# Mutating a minibinder against ribosomal protein uL22

Our target is the bacterial large ribosomal subunit protein uL22.

Here is its sequence: MEVKAVAKYIRVSPLKVKKVTDLIQGKPAGEAVEILNFTRKGTVVEVTKVLKSALANAKNNFGLNLDRLYIKKALVGKGPTLKRMKPRARGRADVKRRRSSHITIILEEFENGTKG

And here is our starting minibinder: EILFFYTIDDPSDKDIVIQEFEDELKEAAENGELDGKNVIVNITIPEDITSIDDDELMDSIFEIIDKYQPPYEDRTPWVAIQRQ

Modelled complex:
């Protein structure tokens, strides 16, 4: 049994996102939740919220037991560079570039007692 | 957030479910139900339906989301597929 989830348009650069996904890669899902709960840096708080929401979705909406799941993959992809327009005159505005990311999480059920 | 759930029990259901999602999302958008909410779409598919490509299906769902919910600050839509 496998759950694949994709979240898009996270407003954090891919390098910062990767620092967080590396912490949970290969971990049991329950342990991953605890790691995310103790990740306190404000620059990545949106990333930890998104990842915790993915695990909560698996638990609450698919009805899965996180104790039987592990993070098979936690991948980060480059999202679009978002442009912010500040009105100055009609048809032209100042542009600010913001990096964004996509996250792919694959959860897989492991056999009870096989993880040592 | 606003949640949508679907099951695809047969390969012929794929396009029907995609159309049903689009119709429901359009109605929600027209009623203001998407305002300020992240869209979450959960789909369950039996493992033995190998003719459906999960990545292609997810791309179709995200295209529909982007069509009816234009970008706003902190919009992070989700699509999840459970294979069971």
């Amino acid at each position: 049994m496998e759950v694949k989830a994709v979240a898009k348009y996270i407003r954090v650069s891919p390098l910062k996102v990767k620092k967080v996904t590396d912490l949970i890669q290969g971990k049991p899902a329950g342990e991953a939740v605890e790691i995310l709960n103790f990740t306190r840096k404000g620059t990545v708080v949106e990333v930890t919220k998104v990842l915790k929401s993915a695990l909560a979705n698996a638990k609450n909406n698919f009805g899965l037991n996180l104790d039987r799941l592990y993070i098979k993959k936690a991948l980060v992809g480059k999202g679009p560079t978002l442009k912010r327009m500040k009105p100055r005159a009609r048809g032209r505005a100042d542009v600010k570039r913001r990096r964004s990311s996509h996250i792919t999480i694959i959860l897989e059920e492991f056999e009870n007692g096989t993880k040592g | 957030e606003i949640l949508f759930f679907y099951t695809i029990d047969d390969p012929s259901d794929k396009d029907i479910v995609i159309q049903e999602f689009e119709d429901e999302l359009k109605e929600a958008a027209e009623n203001g139900e998407l305002d300020g909410k992240n869209v979450i779409v959960n789909i369950t598919i039996p493992e033995d339906i190998t003719s459906i490509d999960d990545d292609e299906l997810m791309d179709s769902i995200f295209e529909i989301i982007d069509k009816y919910q234009p970008p706003y600050e902190d919009r992070t839509p989700w699509v999840a597929i459970q294979r069971q």

Nothing here comes from the bench: structures and binding outcomes alike are computed predictions.

## Q84F

We begin with Q84F, at the end of the binder's third strand, where Gln84 only grazes target Met1. With this mutation, the binder's predicted hold loosens, so we keep the starting design. Phe84 engages Met1 no better, and binder Trp78 loses contact with target Ser53. The ring probably adds greasy surface without burying it.

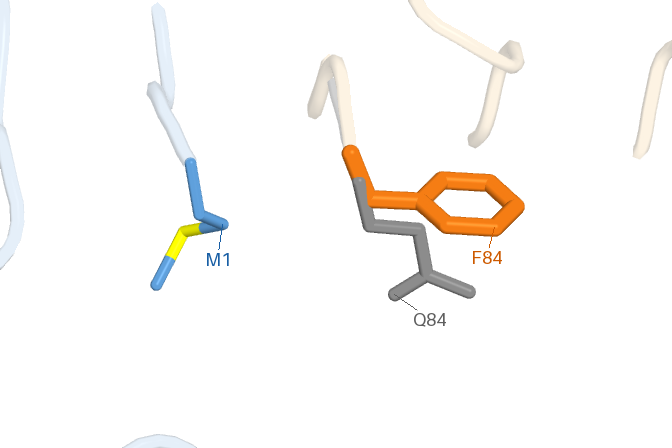
Q84F beside target Met1, with the old side chain gray, the new one orange and the target blue. Throughout, dashed lines are the polar contacts of just the one model drawn; the description keeps to bonds found in a majority of the models.

## P77E+I81E

Binder Pro77, just before that strand, rests against target Tyr9 and makes a backbone hydrogen bond with target Lys8. Within the strand, Ile81 bonds likewise with target Lys4. P77E+I81E, compared with the start, produces far looser predicted binding, and we drop it. The binder sits differently, and neither glutamate finds a lasting partner. The charges may disrupt strand pairing, though we cannot separate their effects.

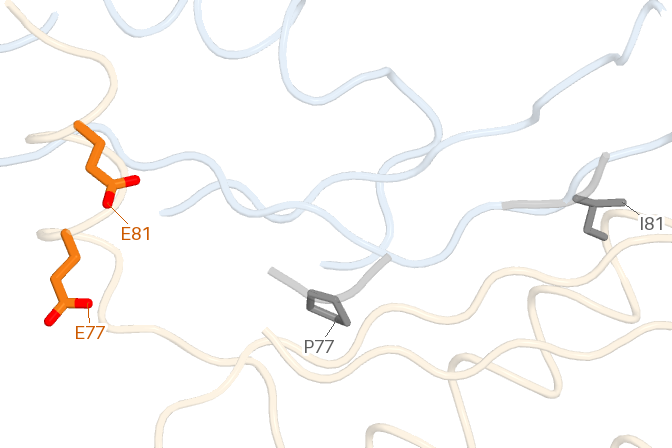
P77E+I81E, with the old binder laid onto the new pose and no target residue near enough to draw.

## R83I

Further along the strand, Arg83 pairs its backbone with target Glu2. With the start as our baseline, R83I lowers predicted affinity, so arginine stays. The backbone bond survives, and binder Asp54 even gains a salt bridge to target Lys4. These contacts don't explain the loss.

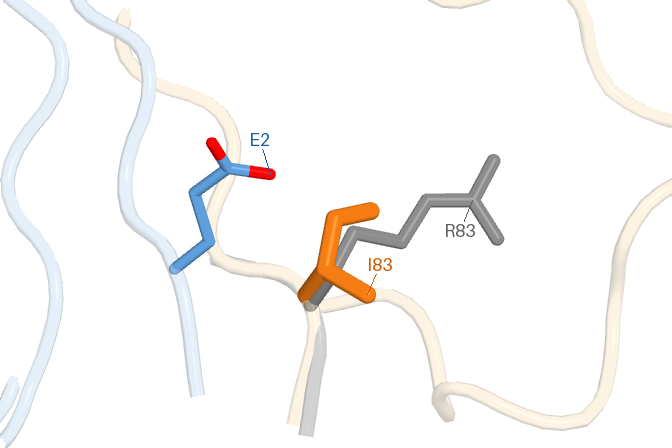
R83I next to target Glu2.

## P77D+R83K

This variant replaces the proline beside target Lys8 and Tyr9, and the arginine paired with target Glu2. P77D+R83K is expected to weaken the complex, and we leave it behind. Lys83 keeps its backbone bond, but Asp77 loses both the bond to Lys8 and the packing against Tyr9. That loss plausibly outweighs a new salt bridge from binder Asp59 to Lys8.

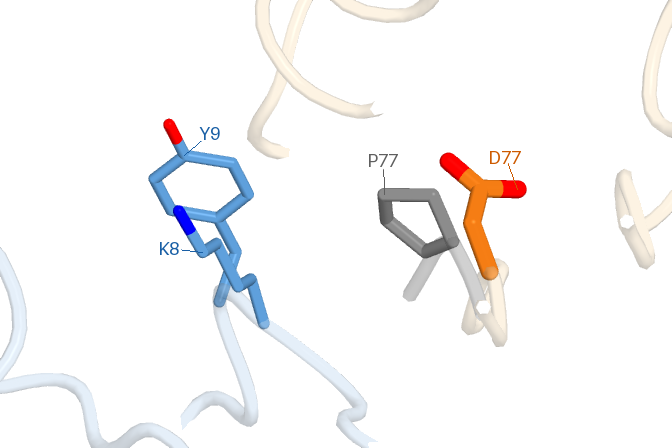
P77D with target Lys8 and Tyr9.

## T76I+A80F

In the binder's loop, Thr76 only brushes target Lys8, Tyr9, Ile10 and Val50, while in its third strand Ala80 touches target Ala5 and Phe62. We alter the binder by T76I+A80F. Its modelled grip tightens, and this becomes the best design so far.

Ile76 now lies against target Ile10. Phe80 keeps alanine's partners and also reaches Ala54 and Asn57 on the target's helix. Both side chains likely bury more nonpolar surface, but they arrive together, so neither gets sole credit.

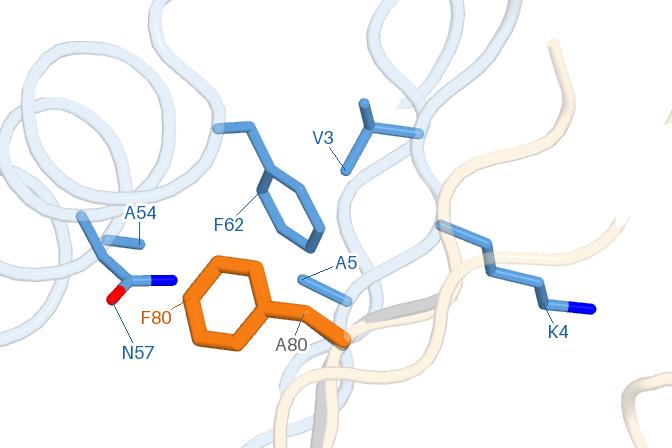
A80F among target Val3, Lys4, Ala5, Ala54, Asn57 and Phe62.

## T44I+I76V

Thr44, on the binder's second strand, hardly reaches target Phe62, and binder Ile76 sits on target Ile10. In the prediction, T44I+I76V appears neutral, so the best design so far stands. Ile44 meets that phenylalanine and Val76 touches target Ile10 and Val50, but binder Phe5 leaves target Asn61. Gains and losses may cancel.

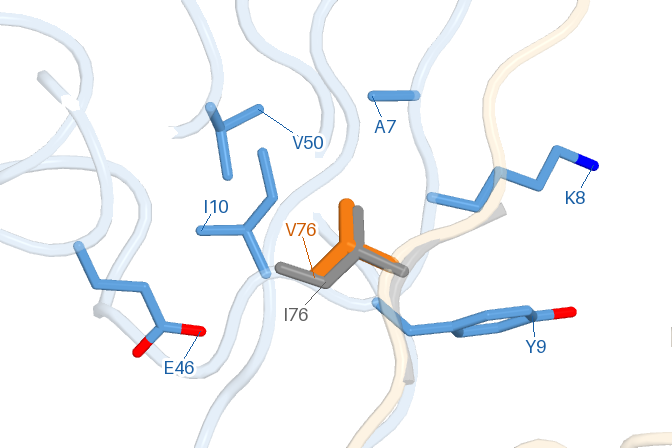
I76V with target residues including Ile10 and Val50.

## I81F

Back on the third strand, Ile81 shares a backbone bond with target Lys4. With I81F, the computed hold on the target loosens, and we retain isoleucine. That bond persists, while binder Asn42 loses its hydrogen bond to target Asn57. Perhaps the branched isoleucine supports this strand better than a bulky ring does.

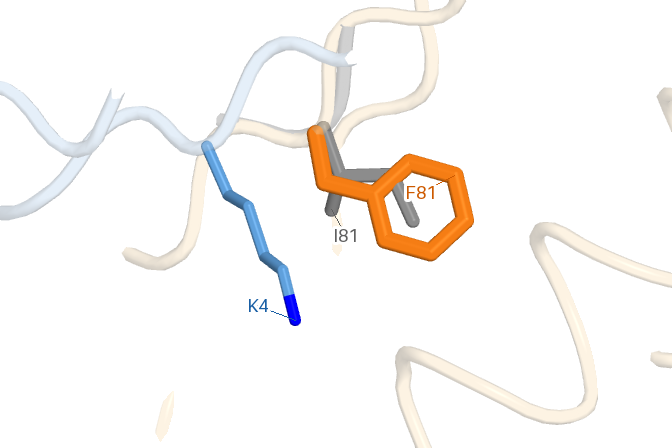
I81F opposite target Lys4.

## I76R+P77Q

Now take two binder neighbours: Ile76 against target Ile10, and Pro77 against target Lys8 and Tyr9. Compared with the best design so far, I76R+P77Q produces much looser predicted binding and is discarded. Arg76 trades Ile10 for a salt bridge with target Glu46. Gln77 keeps the backbone bond and the Tyr9 contact, but no longer nestles against Lys8. A salt bridge seemingly cannot repay the lost nonpolar contact and proline's rigidity.

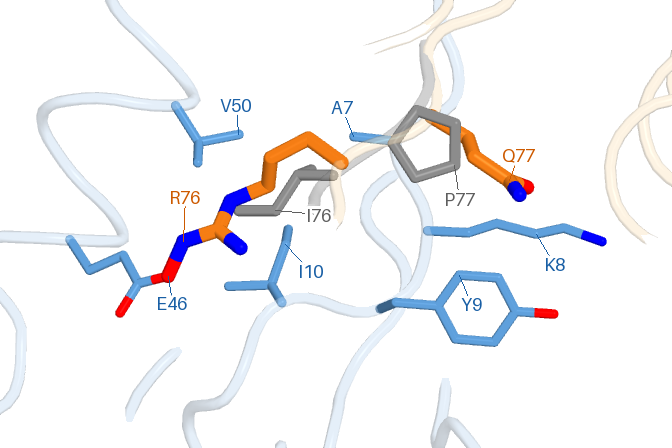
I76R+P77Q with target residues including Lys8, Tyr9, Ile10 and Glu46.

## D55W+R83K

Asp55, on the binder's second helix, forms a salt bridge with target Lys4, and binder Arg83 pairs with target Glu2. Against the best design so far, D55W+R83K keeps predicted affinity at baseline, and neither mutation is adopted. Lys83 preserves the pairing, while Trp55 spreads over target Lys4, Thr104 and Ile106. Binder Asp54 takes over the salt bridge, which may cushion the change.

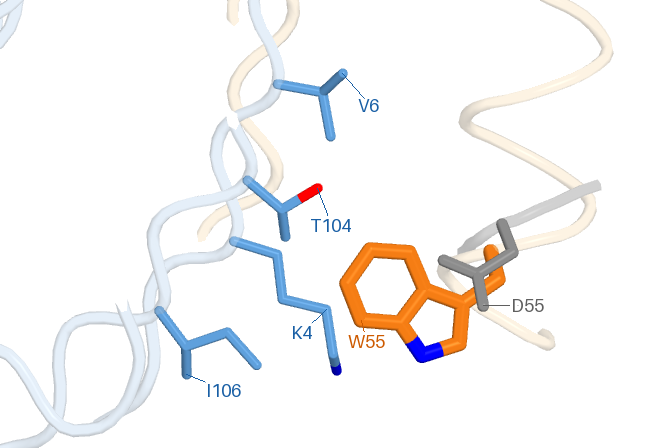
D55W with target Lys4, Val6, Thr104 and Ile106.

## R75L

Binder Arg75, in the loop, now only skims target Lys8 and Tyr9. R75L is expected to leave the complex essentially unchanged, so we keep arginine. Leucine stays just as peripheral, suggesting that this side chain contributes little.

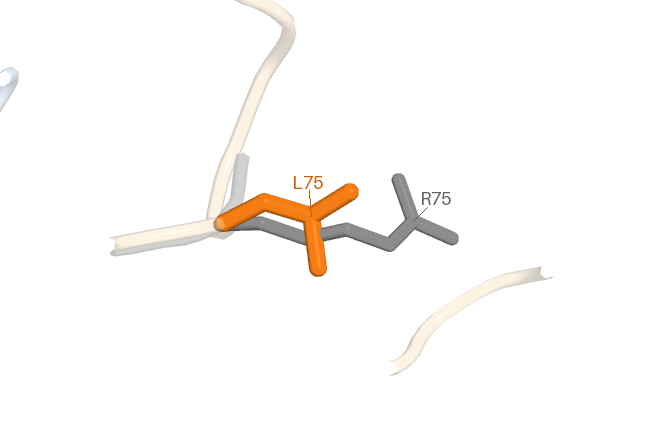
R75L, with no target residue close enough to show.

## Q84M

We return to the binder's terminal Gln84 and its faint contact with target Met1. The mutation is Q84M. The predicted grip stays about as it was, and glutamine remains. Methionine also scarcely reaches Met1, so this position seems to offer little packing.

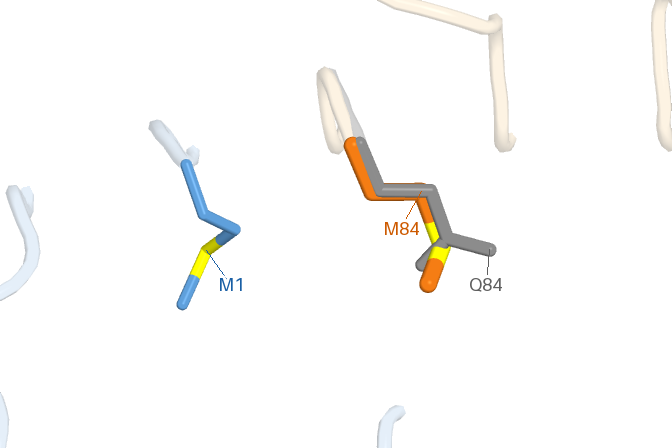
Q84M near target Met1.

## I76W

What about a larger side chain for binder Ile76, which leans on target Ile10? In the model, I76W appears neutral and is not carried forward. Trp76 keeps Ile10, reaches target Val50 and Ser53, and hydrogen-bonds to target Glu46. However, binder Pro77 loses its packing against target Lys8, so accommodating the ring may cost what it gains.

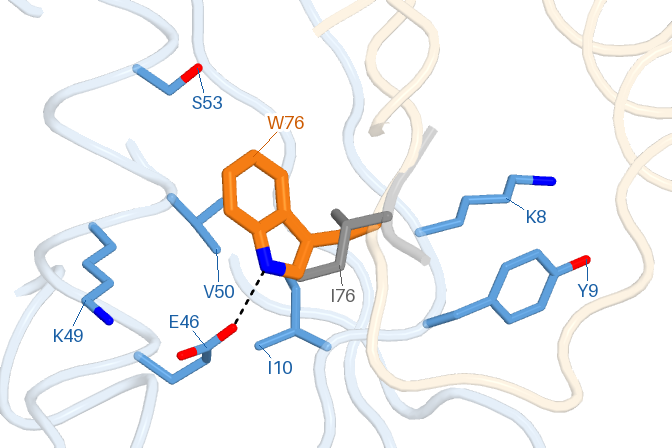
I76W with target residues including Ile10, Glu46, Val50 and Ser53.

## M58Y

From the binder's second helix, Met58 lies across target Lys4, Ala5 and Val6. With M58Y, the predicted hold loosens, so methionine stays. Tyr58 gains a hydrogen bond to the Lys4 backbone but gives up Ala5, and binder Glu47 loses its bond to target Met1. A flexible chain probably fits this strand better than a rigid ring.

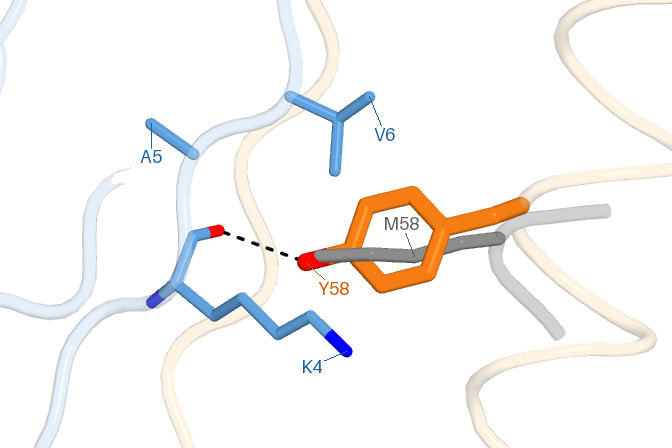
M58Y over target Lys4, Ala5 and Val6.

## Q82L

Gln82, in the binder's third strand, contacts target Val3 and Phe62. Compared with the best design so far, Q82L produces tighter predicted binding, and we carry it forward. Leu82 keeps both partners and adds target Met1. All are nonpolar, so leucine likely suits them better than a polar amide does.

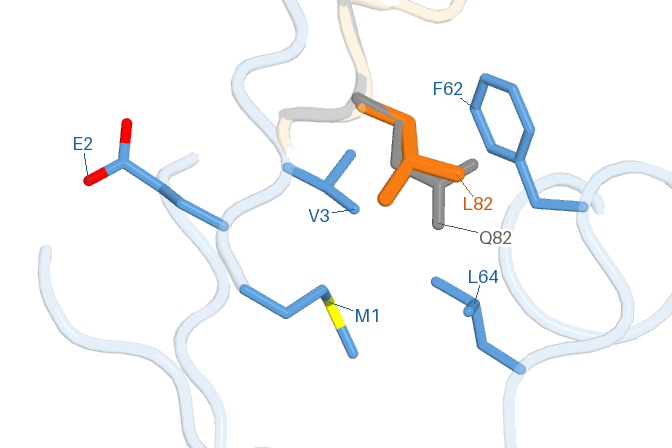
Q82L among target Met1, Glu2, Val3, Phe62 and Leu64.

## F5N

On the binder's first strand, Phe5 rests against target Asn61. With the Leu82 design as our baseline, F5N leaves computed affinity about level, and we keep phenylalanine. Asn5 has no stable target contact, but binder Leu3 now meets Asn61, which may compensate.

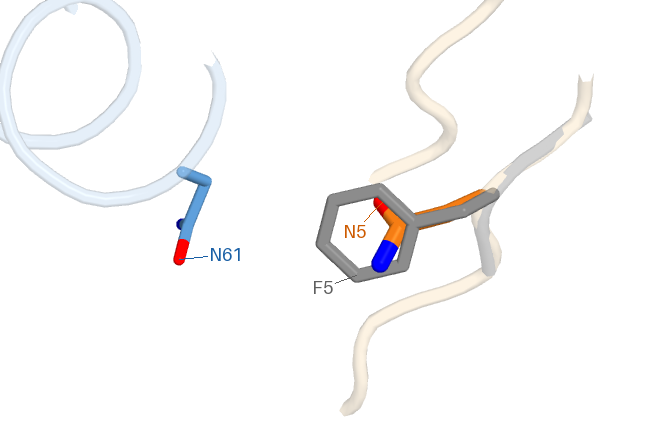
F5N beside target Asn61.

## I76L+V79G

Binder Ile76 touches target Ile10, and Val79, in the third strand, pairs its backbone with target Val6. I76L+V79G is expected to weaken the complex, so we set it aside. Both interactions remain, but binder Trp78 loses target Ala5 and binder Pro71 loses target Tyr9. Glycine may make the strand too flexible, although this variant doesn't isolate it.

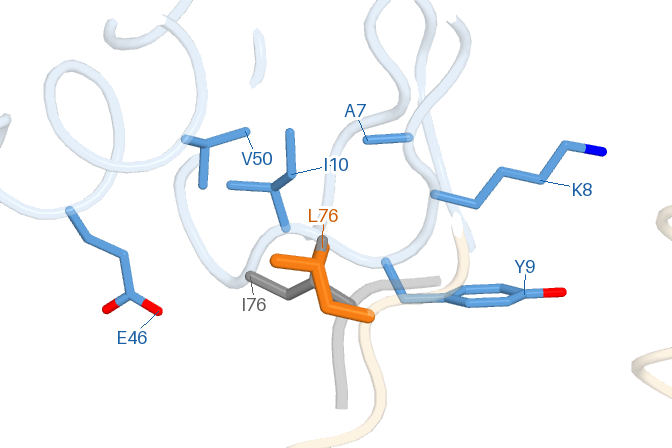
I76L with target residues including Tyr9, Ile10 and Val50.

## T76I+A80F+Q82L: what this target wants

The best design overall carries T76I+A80F+Q82L and is predicted to bind far better than the start, with a confidently modelled interface.

Here is its sequence: EILFFYTIDDPSDKDIVIQEFEDELKEAAENGELDGKNVIVNITIPEDITSIDDDELMDSIFEIIDKYQPPYEDRIPWVFILRQ

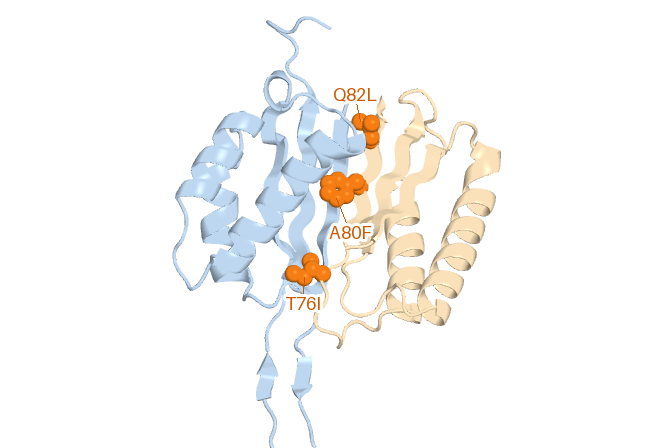
The whole final complex, with the target pale blue, the binder pale orange and the mutated side chains as orange spheres.

So what do the predictions favor? First comes strand pairing, with the backbones of binder Pro77, Val79, Ile81 and Arg83 bonded to target Lys8, Val6, Lys4 and Glu2, respectively. Between them, the binder wants hydrophobic side chains: Trp78 and Phe80 span the target's strand and helix, and Leu82 covers target Met1, Val3 and Phe62. Around that core, the models favor a hydrophobic residue at binder position 76 against target Ile10, and flexible Met58 across the target's strand. Binder positions 5, 55 and 75 look more forgiving.

The predictions discourage aromatic replacements at binder positions 58, 81 and 84, and isoleucine at 83. Replacing Pro77, adding charge at 76 or 81, and putting glycode-like flexibility at 79 also look costly, though we see those only in paired mutations. Extra contacts alone promise little here: the predicted gains come where nonpolar side chains meet nonpolar target surface and the strand pairing stays intact.